# Changes to a minibinder for a bacterial Nudix hydrolase domain-containing protein

Target sequence: MKKYVLGFLFSEDLKYVVLIKKINPKWQRGLLNGVGGKIEDQESSSDAMVREFKEETGVLTEKQDWHCFAKINRPNFYEMDIYCAFSNFAFDAKSVEKEEVFILEKDKLPNNIIPNLRWLIPLALDKQVDFSRPVLINEISKELK

Starting binder: MIEEFLSEEDREKLRDFEEFLRNYEFDEESAKIIFRVFRNYFKELFGDEILERLLRDYVRSGIIKSEALKRAIEEYLR

Folding the sequences together gives this model.
């Protein structure tokens, strides 16, 4: 079973979000997504989120900056912990590796986004969000990827 | 049908949402949260009248894989 993190860093006024233009995996190539990657052996989910964000954007965050608001599970395939954070350090994000980094207005996102972002971003920004109880989501089909 | 009254950009958003409806399931509590967020998002985007028509079409068409989500939507439409 593979375990992943995915994170969205918003500006403090909630108007901007940091996204990256994916190169891998192939089905994401050319699409914008949050910053994430595999959780390594002996690594906590929150540590992976901090590590992945630093590697991709150059911005150093702390574990307590990241709030898990959703978990996607596909039994026997993968688990994904989905985080949000709120800091004006979003504006320091830069293209450090080969995947290009963008700081985009959340209400003016281009069409080349991973489809899940259309519901993940509003979910992260829901005024009634309870970070002690992330939304649990079961994926059941991959026929349209 | 209702898609004909929407911009091409809005229709693309709906296709992504329909993909979500086909591929994900939730427990009862998560489904209520998900639906509240979707309802608010699409209400802001399209207004109440279009949102209600879309939801009725989705329930009738059988596109909604999650029974918990379908129940939340049906309760709203009553």
């Amino acid at each position: 079973m593979k375990k992943y993190v995915l994170g969205f860093l918003f500006s403090e006024d909630l108007k901007y979000v940091v996204l990256i233009k994916k190169i891998n995996p192939k089905w994401q190539r050319g699409l914008l997504n949050g910053v994430g990657g595999k959780i390594e052996d002996q690594e906590s989910s929150s540590d992976a989120m901090v590590r992945e964000f630093k590697e991709e954007t150059g911005v150093l965050t702390e574990k307590q900056d990241w709030h898990c608001f959703a978990k996607i599970n596909r039994p026997n395939f993968y688990e994904m912990d989905i985080y949000c954070a709120f800091s004006n350090f979003a504006f320091d994000a830069k293209s450090v590796e080969k995947e290009e980094v963008f700081i985009l207005e959340k209400d003016k996102l281009p069409n080349n986004i991973i489809p899940n972002l259309r519901w993940l971003i509003p979910l992260a920004l829901d005024k009634q969000v309870d970070f002690s109880r992330p939304v649990l989501i079961n994926e059941i089909s991959k026929e349209l990827k | 049908m209702i898609e004909e009254f929407l911009s091409e950009e809005d229709r693309e958003k709906l296709r992504d949402f329909e993909e979500f409806l086909r591929n994900y399931e939730f427990d009862e509590e998560s489904a209520k949260i998900i639906f509240r967020v979707f309802r608010n998002y699409f209400k802001e985007l399209f207004g109440d009248e279009i949102l209600e028509r879309l939801l009725r079409d989705y329930v009738r068409s059988g596109i909604i894989k999650s029974e918990a989500l379908k129940r939340a939507i049906e309760e709203y439409l009553r």

All structures and outcomes here come from computed models of the complex, not from measurement.

## Design 1

The binder changes are tyrosine 24 to phenylalanine and tyrosine 41 to arginine. Tyr24, in a loop, hydrogen-bonds to target Asn116 and lies against Trp119, Ile137 and Glu139; Tyr41, in helix 2, touches target Pro122.

The design ranks about level with the start, which is retained. Phe24 keeps only Ile137 and Glu139, and Arg41 makes no lasting contact, so the lost interactions appear dispensable here.

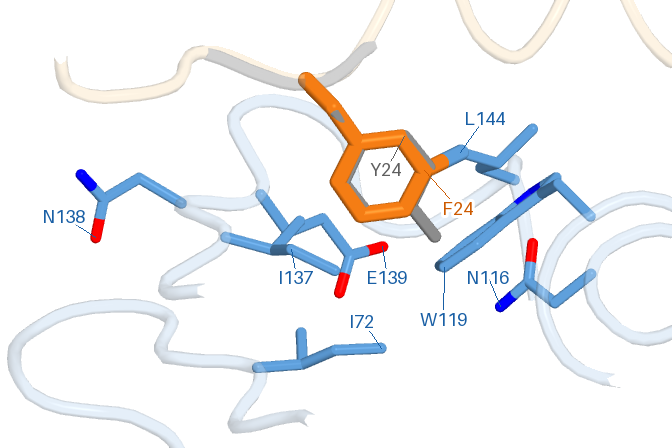
Tyrosine 24 to phenylalanine near target Asn116, Trp119, Ile137 and Glu139, with the old side chain gray, the new one orange and target residues blue. Dashes in these pictures mark polar contacts in a single prediction; the discussion ignores those that don't recur across predictions.

## Design 2

Binder arginine 36 goes to threonine and lysine 65 to alanine. Arg36, in helix 2, forms a salt bridge with target Asp126 and touches Gln128; loop residue Lys65 rests on target Ile140.

The prediction hardly moves, and neither change is kept. Thr36 only grazes Gln128, as Ala65 does Ile140, suggesting that neither long side chain is essential.

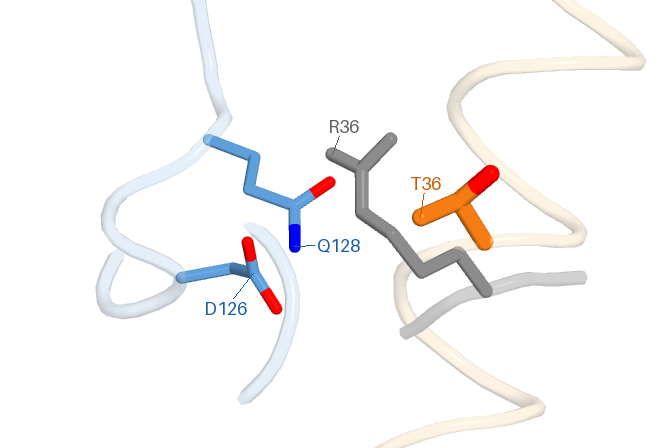
Arginine 36 to threonine, with target Asp126 and Gln128.

## Design 3

This design changes binder aspartate 27 to glutamate and valine 37 to asparagine. Loop residue Asp27 brushes target Leu136, while Val37, in helix 2, sits against target Pro122, Leu123 and Asp126.

It comes out far behind in the prediction and is dropped. Glu27 behaves much like aspartate. Asn37 hydrogen-bonds to Asp126, but both it and binder Tyr41 lose Pro122. A polar amide on a largely hydrophobic patch is the likelier cause.

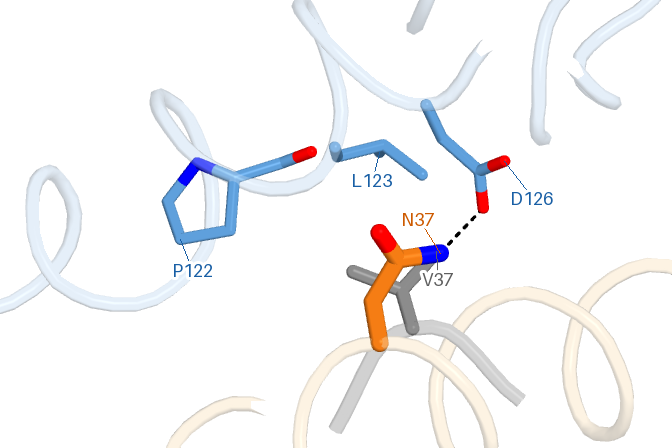
Valine 37 to asparagine, with target Pro122, Leu123 and Asp126.

## Design 4

Binder phenylalanine 20 changes to methionine and glutamate 25 to threonine. Phe20, in helix 1, lies against target Trp119. Loop residue Glu25 pairs backbone to backbone with target Asn138 and touches Ile140.

The modelled interface improves, making this the best design so far. Both new residues keep the old contacts; binder Ile34 gains target Leu123, and binder Tyr24 loses its bond to Asn116. Flexible methionine may fit the tryptophan better, or threonine may favor a strand-like backbone, but their effects cannot be separated.

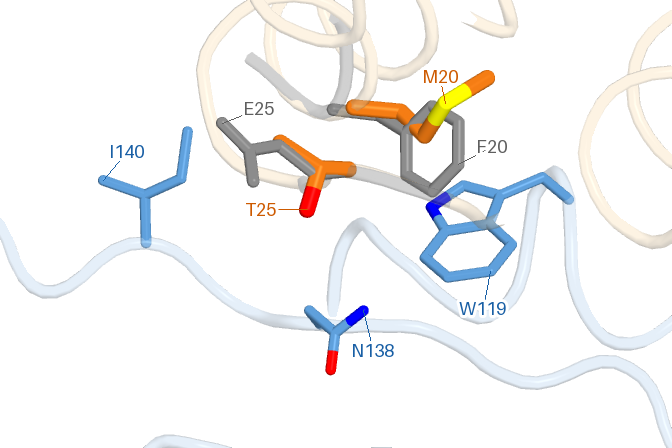
Phenylalanine 20 to methionine and glutamate 25 to threonine, with target Trp119, Asn138 and Ile140.

## Design 5

Next come binder asparagine 23 to serine and threonine 25 to methionine. Asn23, ending helix 1, bonds through its backbone to target Ile140; Thr25 does likewise with Asn138.

The ranking is essentially unchanged, so the best design so far stands. Both backbone pairings survive, which probably explains why these side chains can be exchanged.

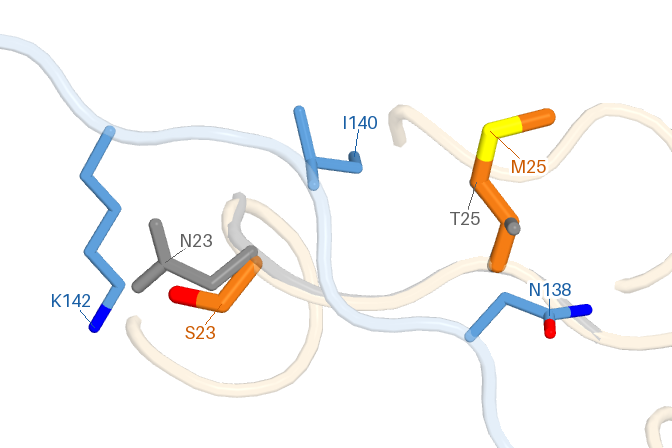
Asparagine 23 to serine and threonine 25 to methionine, with target Asn138, Ile140 and Lys142.

## Design 6

In binder helix 1, the changes are glutamate 12 to arginine and aspartate 16 to arginine. Glu12 skims target Asn111; Asp16 touches target Pro115 and forms a salt bridge with Arg118.

This is a poorer predicted binder and is set aside. Arg12 finds no stable partner. Arg16 still touches Pro115 and Arg118, but the salt bridge is gone, and added positive charge near Arg118 is plausibly unfavorable.

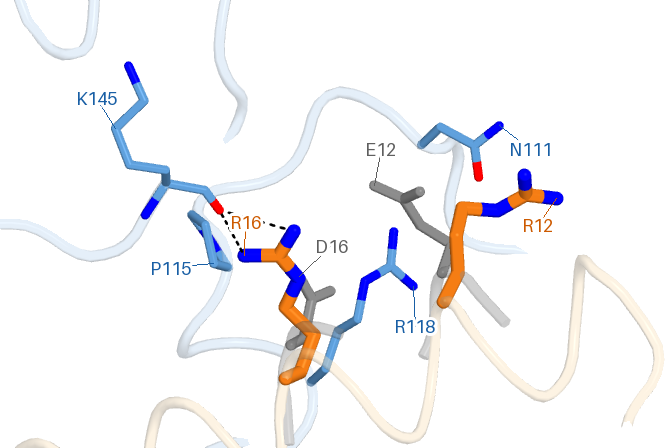
Glutamate 12 to arginine and aspartate 16 to arginine, with target Asn111, Pro115 and Arg118.

## Design 7

Binder asparagine 23 goes to tyrosine and phenylalanine 26 to proline. Asn23 pairs with the backbone of target Ile140, and loop residue Phe26 covers target Ile137.

The modelled interface deteriorates sharply, and both changes are discarded. Tyr23 keeps the pairing and reaches target Lys142, but Pro26 hardly meets Leu136 or Ile137. Binder Ile34 shifts from Val135 to Ile137. Lost hydrophobic cover, proline's rigidity or the bulk at 23 could each be responsible.

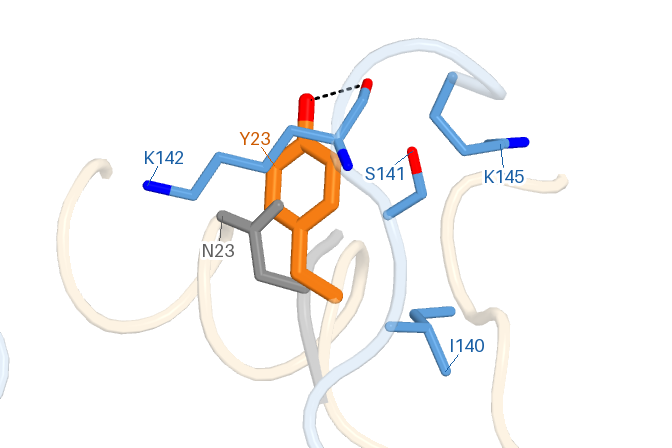
Asparagine 23 to tyrosine, with target Ile140 and Lys142.

## Design 8

Here binder aspartate 27 becomes proline and serine 30 becomes arginine. Asp27 lightly touches target Leu136. Ser30, in helix 2, contacts target Val135 and hydrogen-bonds to the Leu136 backbone.

The design ranks worse and is not kept. Pro27 settles against Leu136, while Arg30 bonds to the target Pro134 backbone instead and lies beside Arg133. Repulsion between the arginines is a likely cost, though proline may contribute.

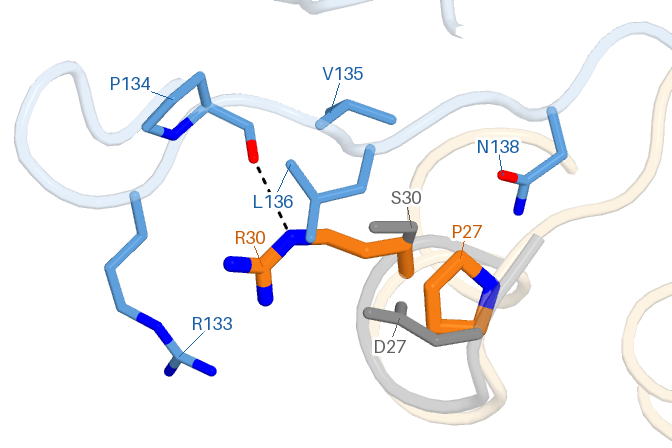
Aspartate 27 to proline and serine 30 to arginine, with target Arg133, Pro134, Val135 and Leu136.

## Design 9

The binder changes are methionine 20 to isoleucine and phenylalanine 38 to tyrosine. Met20 touches target Trp119; Phe38, in helix 2, currently has no consistent target contact.

The pair comes out behind in the prediction and is dropped. Both new residues touch Trp119, but binder Tyr24 loses it, and binder Ile34 and Tyr41 lose Leu123 and Pro122. Reshaping the cluster around the tryptophan seems to displace its neighbors.

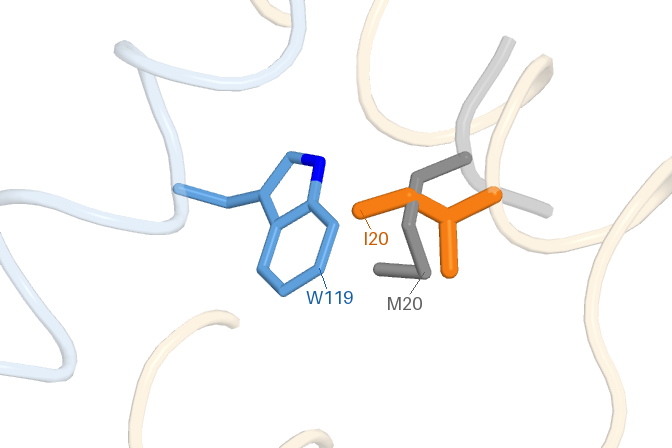
Methionine 20 to isoleucine, with target Trp119.

## Design 10

Binder glutamate 12 changes to valine and serine 30 to aspartate. Glu12 only brushes target Asn111, while Ser30 contacts target Val135 and the Leu136 backbone.

The result is a better predicted binder and becomes the best design so far. Val12 rests against Asn111. Asp30 preserves serine's contacts and adds a salt bridge to target Arg133, and binder Phe17 now meets Arg118 and Trp119. Closer packing in helix 1 and charge pairing may both help.

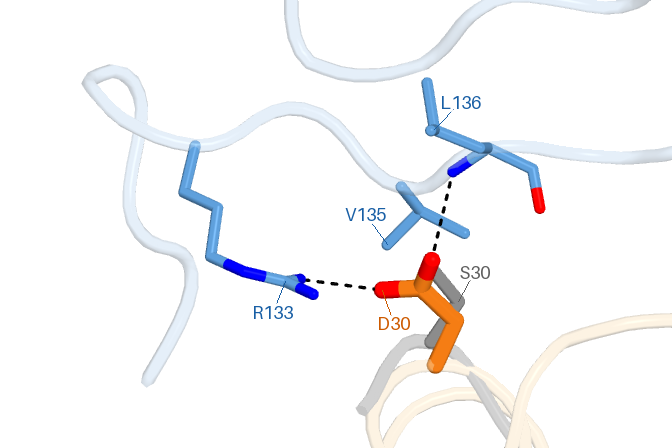
Serine 30 to aspartate, with target Arg133, Val135 and Leu136.

## Design 11

This design takes binder aspartate 30 to asparagine and arginine 60 to glutamate. Asp30 engages target Arg133, Val135 and Leu136; Arg60, in helix 3, has no regular target partner.

It ranks about the same and is not adopted. Glu60 stays off the target, and Asn30 retains only Val135. Neither the salt bridge nor the Leu136 bond appears necessary with this small polar residue.

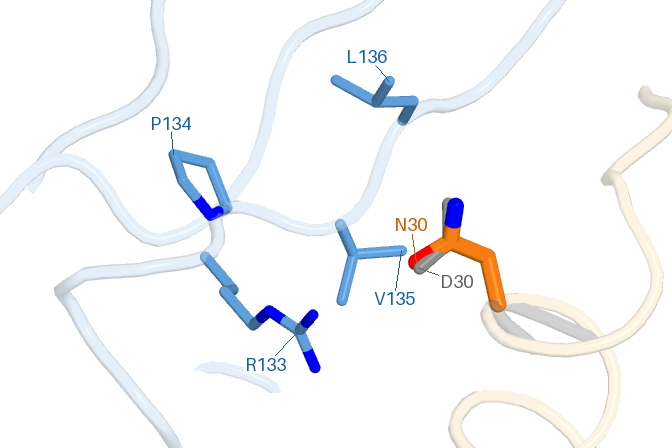
Aspartate 30 to asparagine, with target Arg133, Val135 and Leu136.

## Design 12

Binder isoleucine 2 goes to valine and aspartate 30 to serine. Ile2 lies outside the interface, while Asp30 bridges to target Arg133 and contacts Val135 and Leu136.

The prediction is again level, and the best design so far stays. Val2 remains uninvolved; Ser30 gives up the salt bridge but keeps the other contacts. This hints that Val12 mattered in design 10, without proving it.

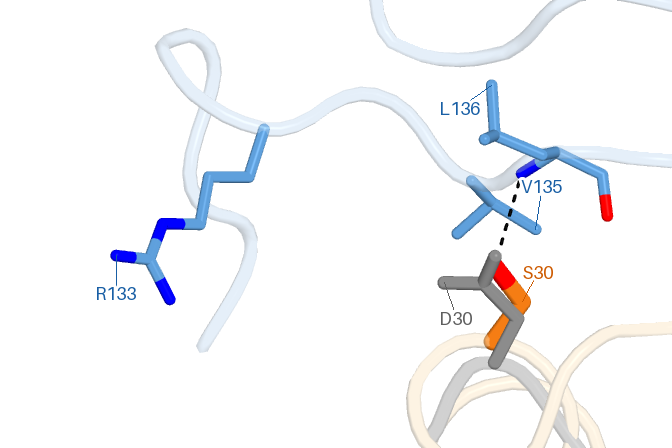
Aspartate 30 to serine, with target Arg133, Val135 and Leu136.

## Design 13

The changes are binder asparagine 23 to phenylalanine and aspartate 30 to valine. Asn23 pairs with target Ile140, and Asp30 makes polar contacts with target Arg133 and Leu136.

The design ranks much worse and is abandoned. Phe23 reaches target Lys142. Val30 touches only Val135, which binder Ile33 and Ile34 both lose, so branched valine may disturb helix 2. An aromatic at 23 also accompanied the large drop in design 7, leaving both changes suspect.

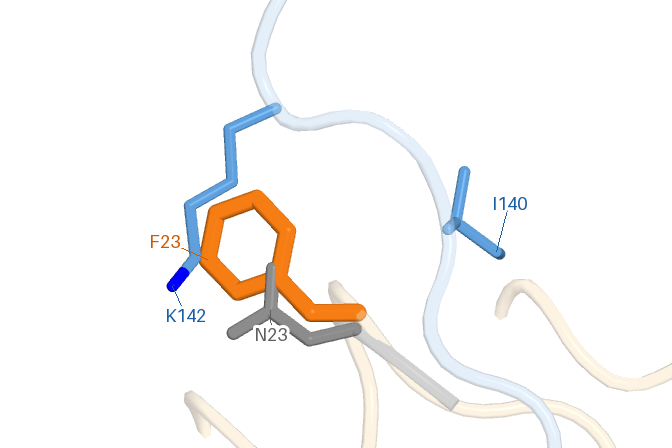
Asparagine 23 to phenylalanine, with target Ile140 and Lys142.

## Design 14

In binder helix 2, glutamate 29 changes to arginine and arginine 36 to asparagine. Glu29 lies against target Arg133; Arg36 pairs with target Asp126 and touches Gln128.

The design is neither ahead nor behind in the prediction, and is not kept. Asn36 leaves the target. Arg29 sits near the like charge of Arg133 but hydrogen-bonds to the backbone of target Asp130 and Arg133. Those bonds, and a new salt bridge from binder Asp27 to Arg133, may offset the repulsion.

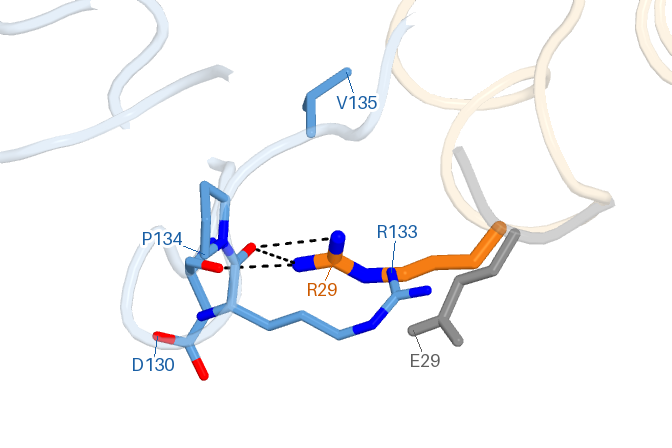
Glutamate 29 to arginine, with target Asp130 and Arg133.

## Design 15

Binder glutamate 9 goes to aspartate and isoleucine 34 to methionine. Glu9, in helix 1, grazes target Asn111; Ile34, in helix 2, contacts target Trp119 and Val135.

This comes out ahead in the prediction and is now the best design so far. Asp9 hydrogen-bonds to Asn111, and Met34 adds target Leu123 to the earlier contacts. Binder Asp16 gains a backbone hydrogen bond with Trp119, and Asp27 a salt bridge with Arg133. Methionine's reach probably suits this hydrophobic patch, though Asp9 may share the credit.

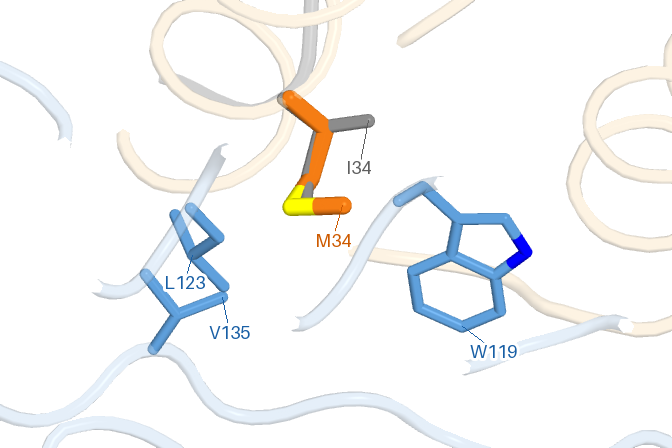
Isoleucine 34 to methionine, with target Trp119, Leu123 and Val135.

## Design 16

Binder methionine 20 changes to phenylalanine and arginine 36 to histidine. Met20 sits on target Trp119, and Arg36 engages target Asp126 and Gln128.

The modelled interface deteriorates, so neither is kept. Phe20 still touches Trp119 and His36 hydrogen-bonds to Asp126, but the new bonds from binder Asp16 and Asp27 disappear. Since position 36 tolerated threonine and asparagine, the rigid ring at 20 is the likelier cause.

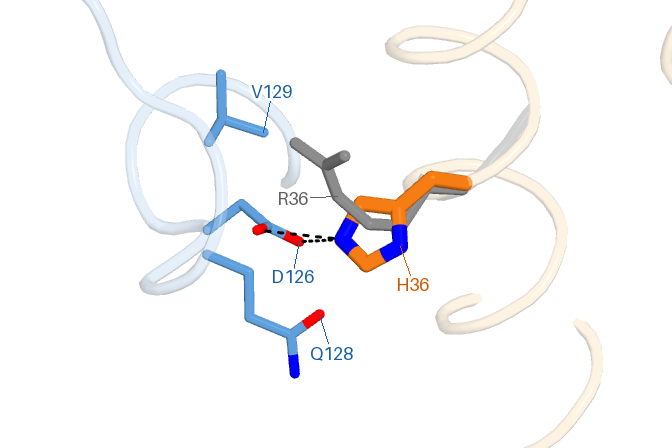
Arginine 36 to histidine, with target Asp126 and Gln128.

## Design 17

The binder changes are aspartate 16 to glutamine and aspartate 30 to glutamate. Asp16 forms a salt bridge with target Arg118, and Asp30 with target Arg133.

The outcome is a poorer predicted binder, which is dropped. Gln16 hydrogen-bonds to Arg118 and the target Asn111 backbone, but has no charge to pair. Glu30 touches Val135 and Leu136 without aspartate's polar bonds, and binder Met34 loses Val135. Lost charge at 16 and extra length at 30 are both plausible costs.

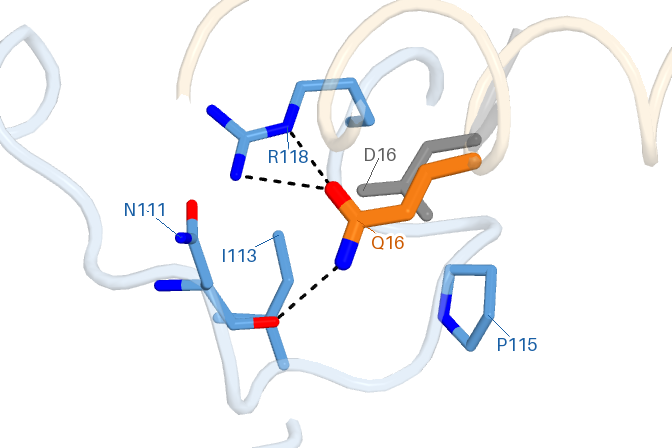
Aspartate 16 to glutamine, with target Asn111, Ile113, Pro115 and Arg118.

## Design 18

Binder methionine 34 goes to asparagine and arginine 36 to glutamate. Met34 spans target Trp119, Leu123 and Val135, while Arg36 pairs with target Asp126.

The design ranks far worse and is discarded. The model cannot place the binder reliably, so new contacts are unknown. Asparagine would put a polar group on a hydrophobic patch, and glutamate could repel Asp126.

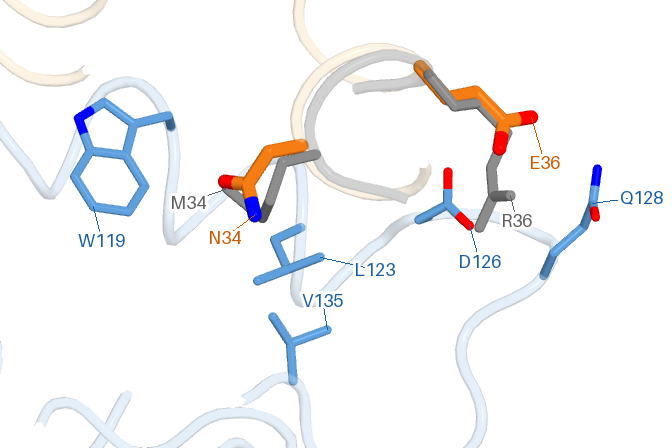
Methionine 34 to asparagine and arginine 36 to glutamate, laid onto the earlier pose, with target Trp119, Leu123, Asp126 and Val135.

## Design 19

In binder helix 3, aspartate 48 changes to lysine and aspartate 57 to glutamate. Neither aspartate holds a contact with the target.

The ranking barely shifts, and the best design so far remains. The new side chains also stay clear of the target, which probably explains the indifference.

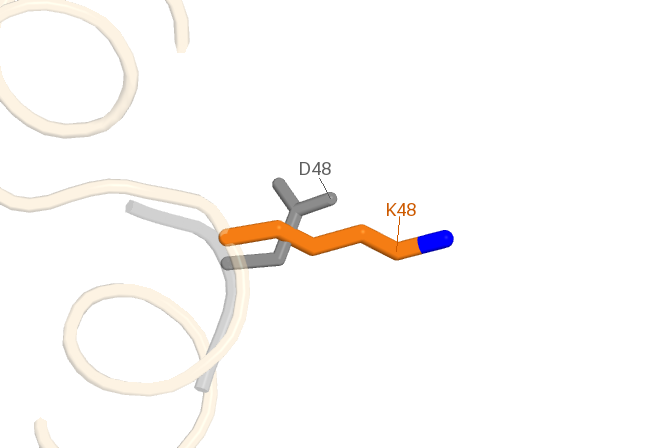
Aspartate 48 to lysine, with no target residue close enough to draw.

## The best design and what the target favors

Design 15 is the best overall, carrying Asp9, Val12, Met20, Thr25, Asp30 and Met34. It ranks far better than the start, with a confidently predicted interface.

Final binder: MIEEFLSEDDRVKLRDFEEMLRNYTFDEEDAKIMFRVFRNYFKELFGDEILERLLRDYVRSGIIKSEALKRAIEEYLR

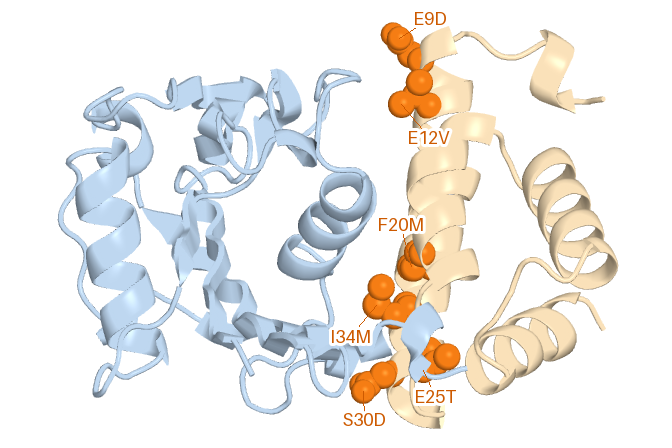
The final complex, with the target pale blue, the binder pale orange and the side chains that differ from the start as orange spheres.

Because changes came in pairs, preferences at single positions are inferences. The predictions favor hydrophobic cover over target Trp119, Pro122, Leu123, Val135 and Ile137, supplied by binder Met20, Phe26, Met34 and Val37. They also favor keeping the backbone pairing of binder positions 23 and 25 with target Ile140 and Asn138.

Around this core, the preferred binder has aspartate at 16 facing target Arg118, Asp9 and Val12 beside target Asn111, and a small polar residue (aspartate, serine or asparagine) at 30. The salt bridges from binder positions 30 and 36 appear optional, and the helix 3 positions tried are tolerant.

The predictions argue against asparagine at binder positions 34 or 37, aromatics at 23, proline at 26, and isoleucine or phenylalanine in place of Met20. They likewise disfavor arginine or glutamine at 16, long or hydrophobic side chains at 30, and an acid at 36 facing target Asp126.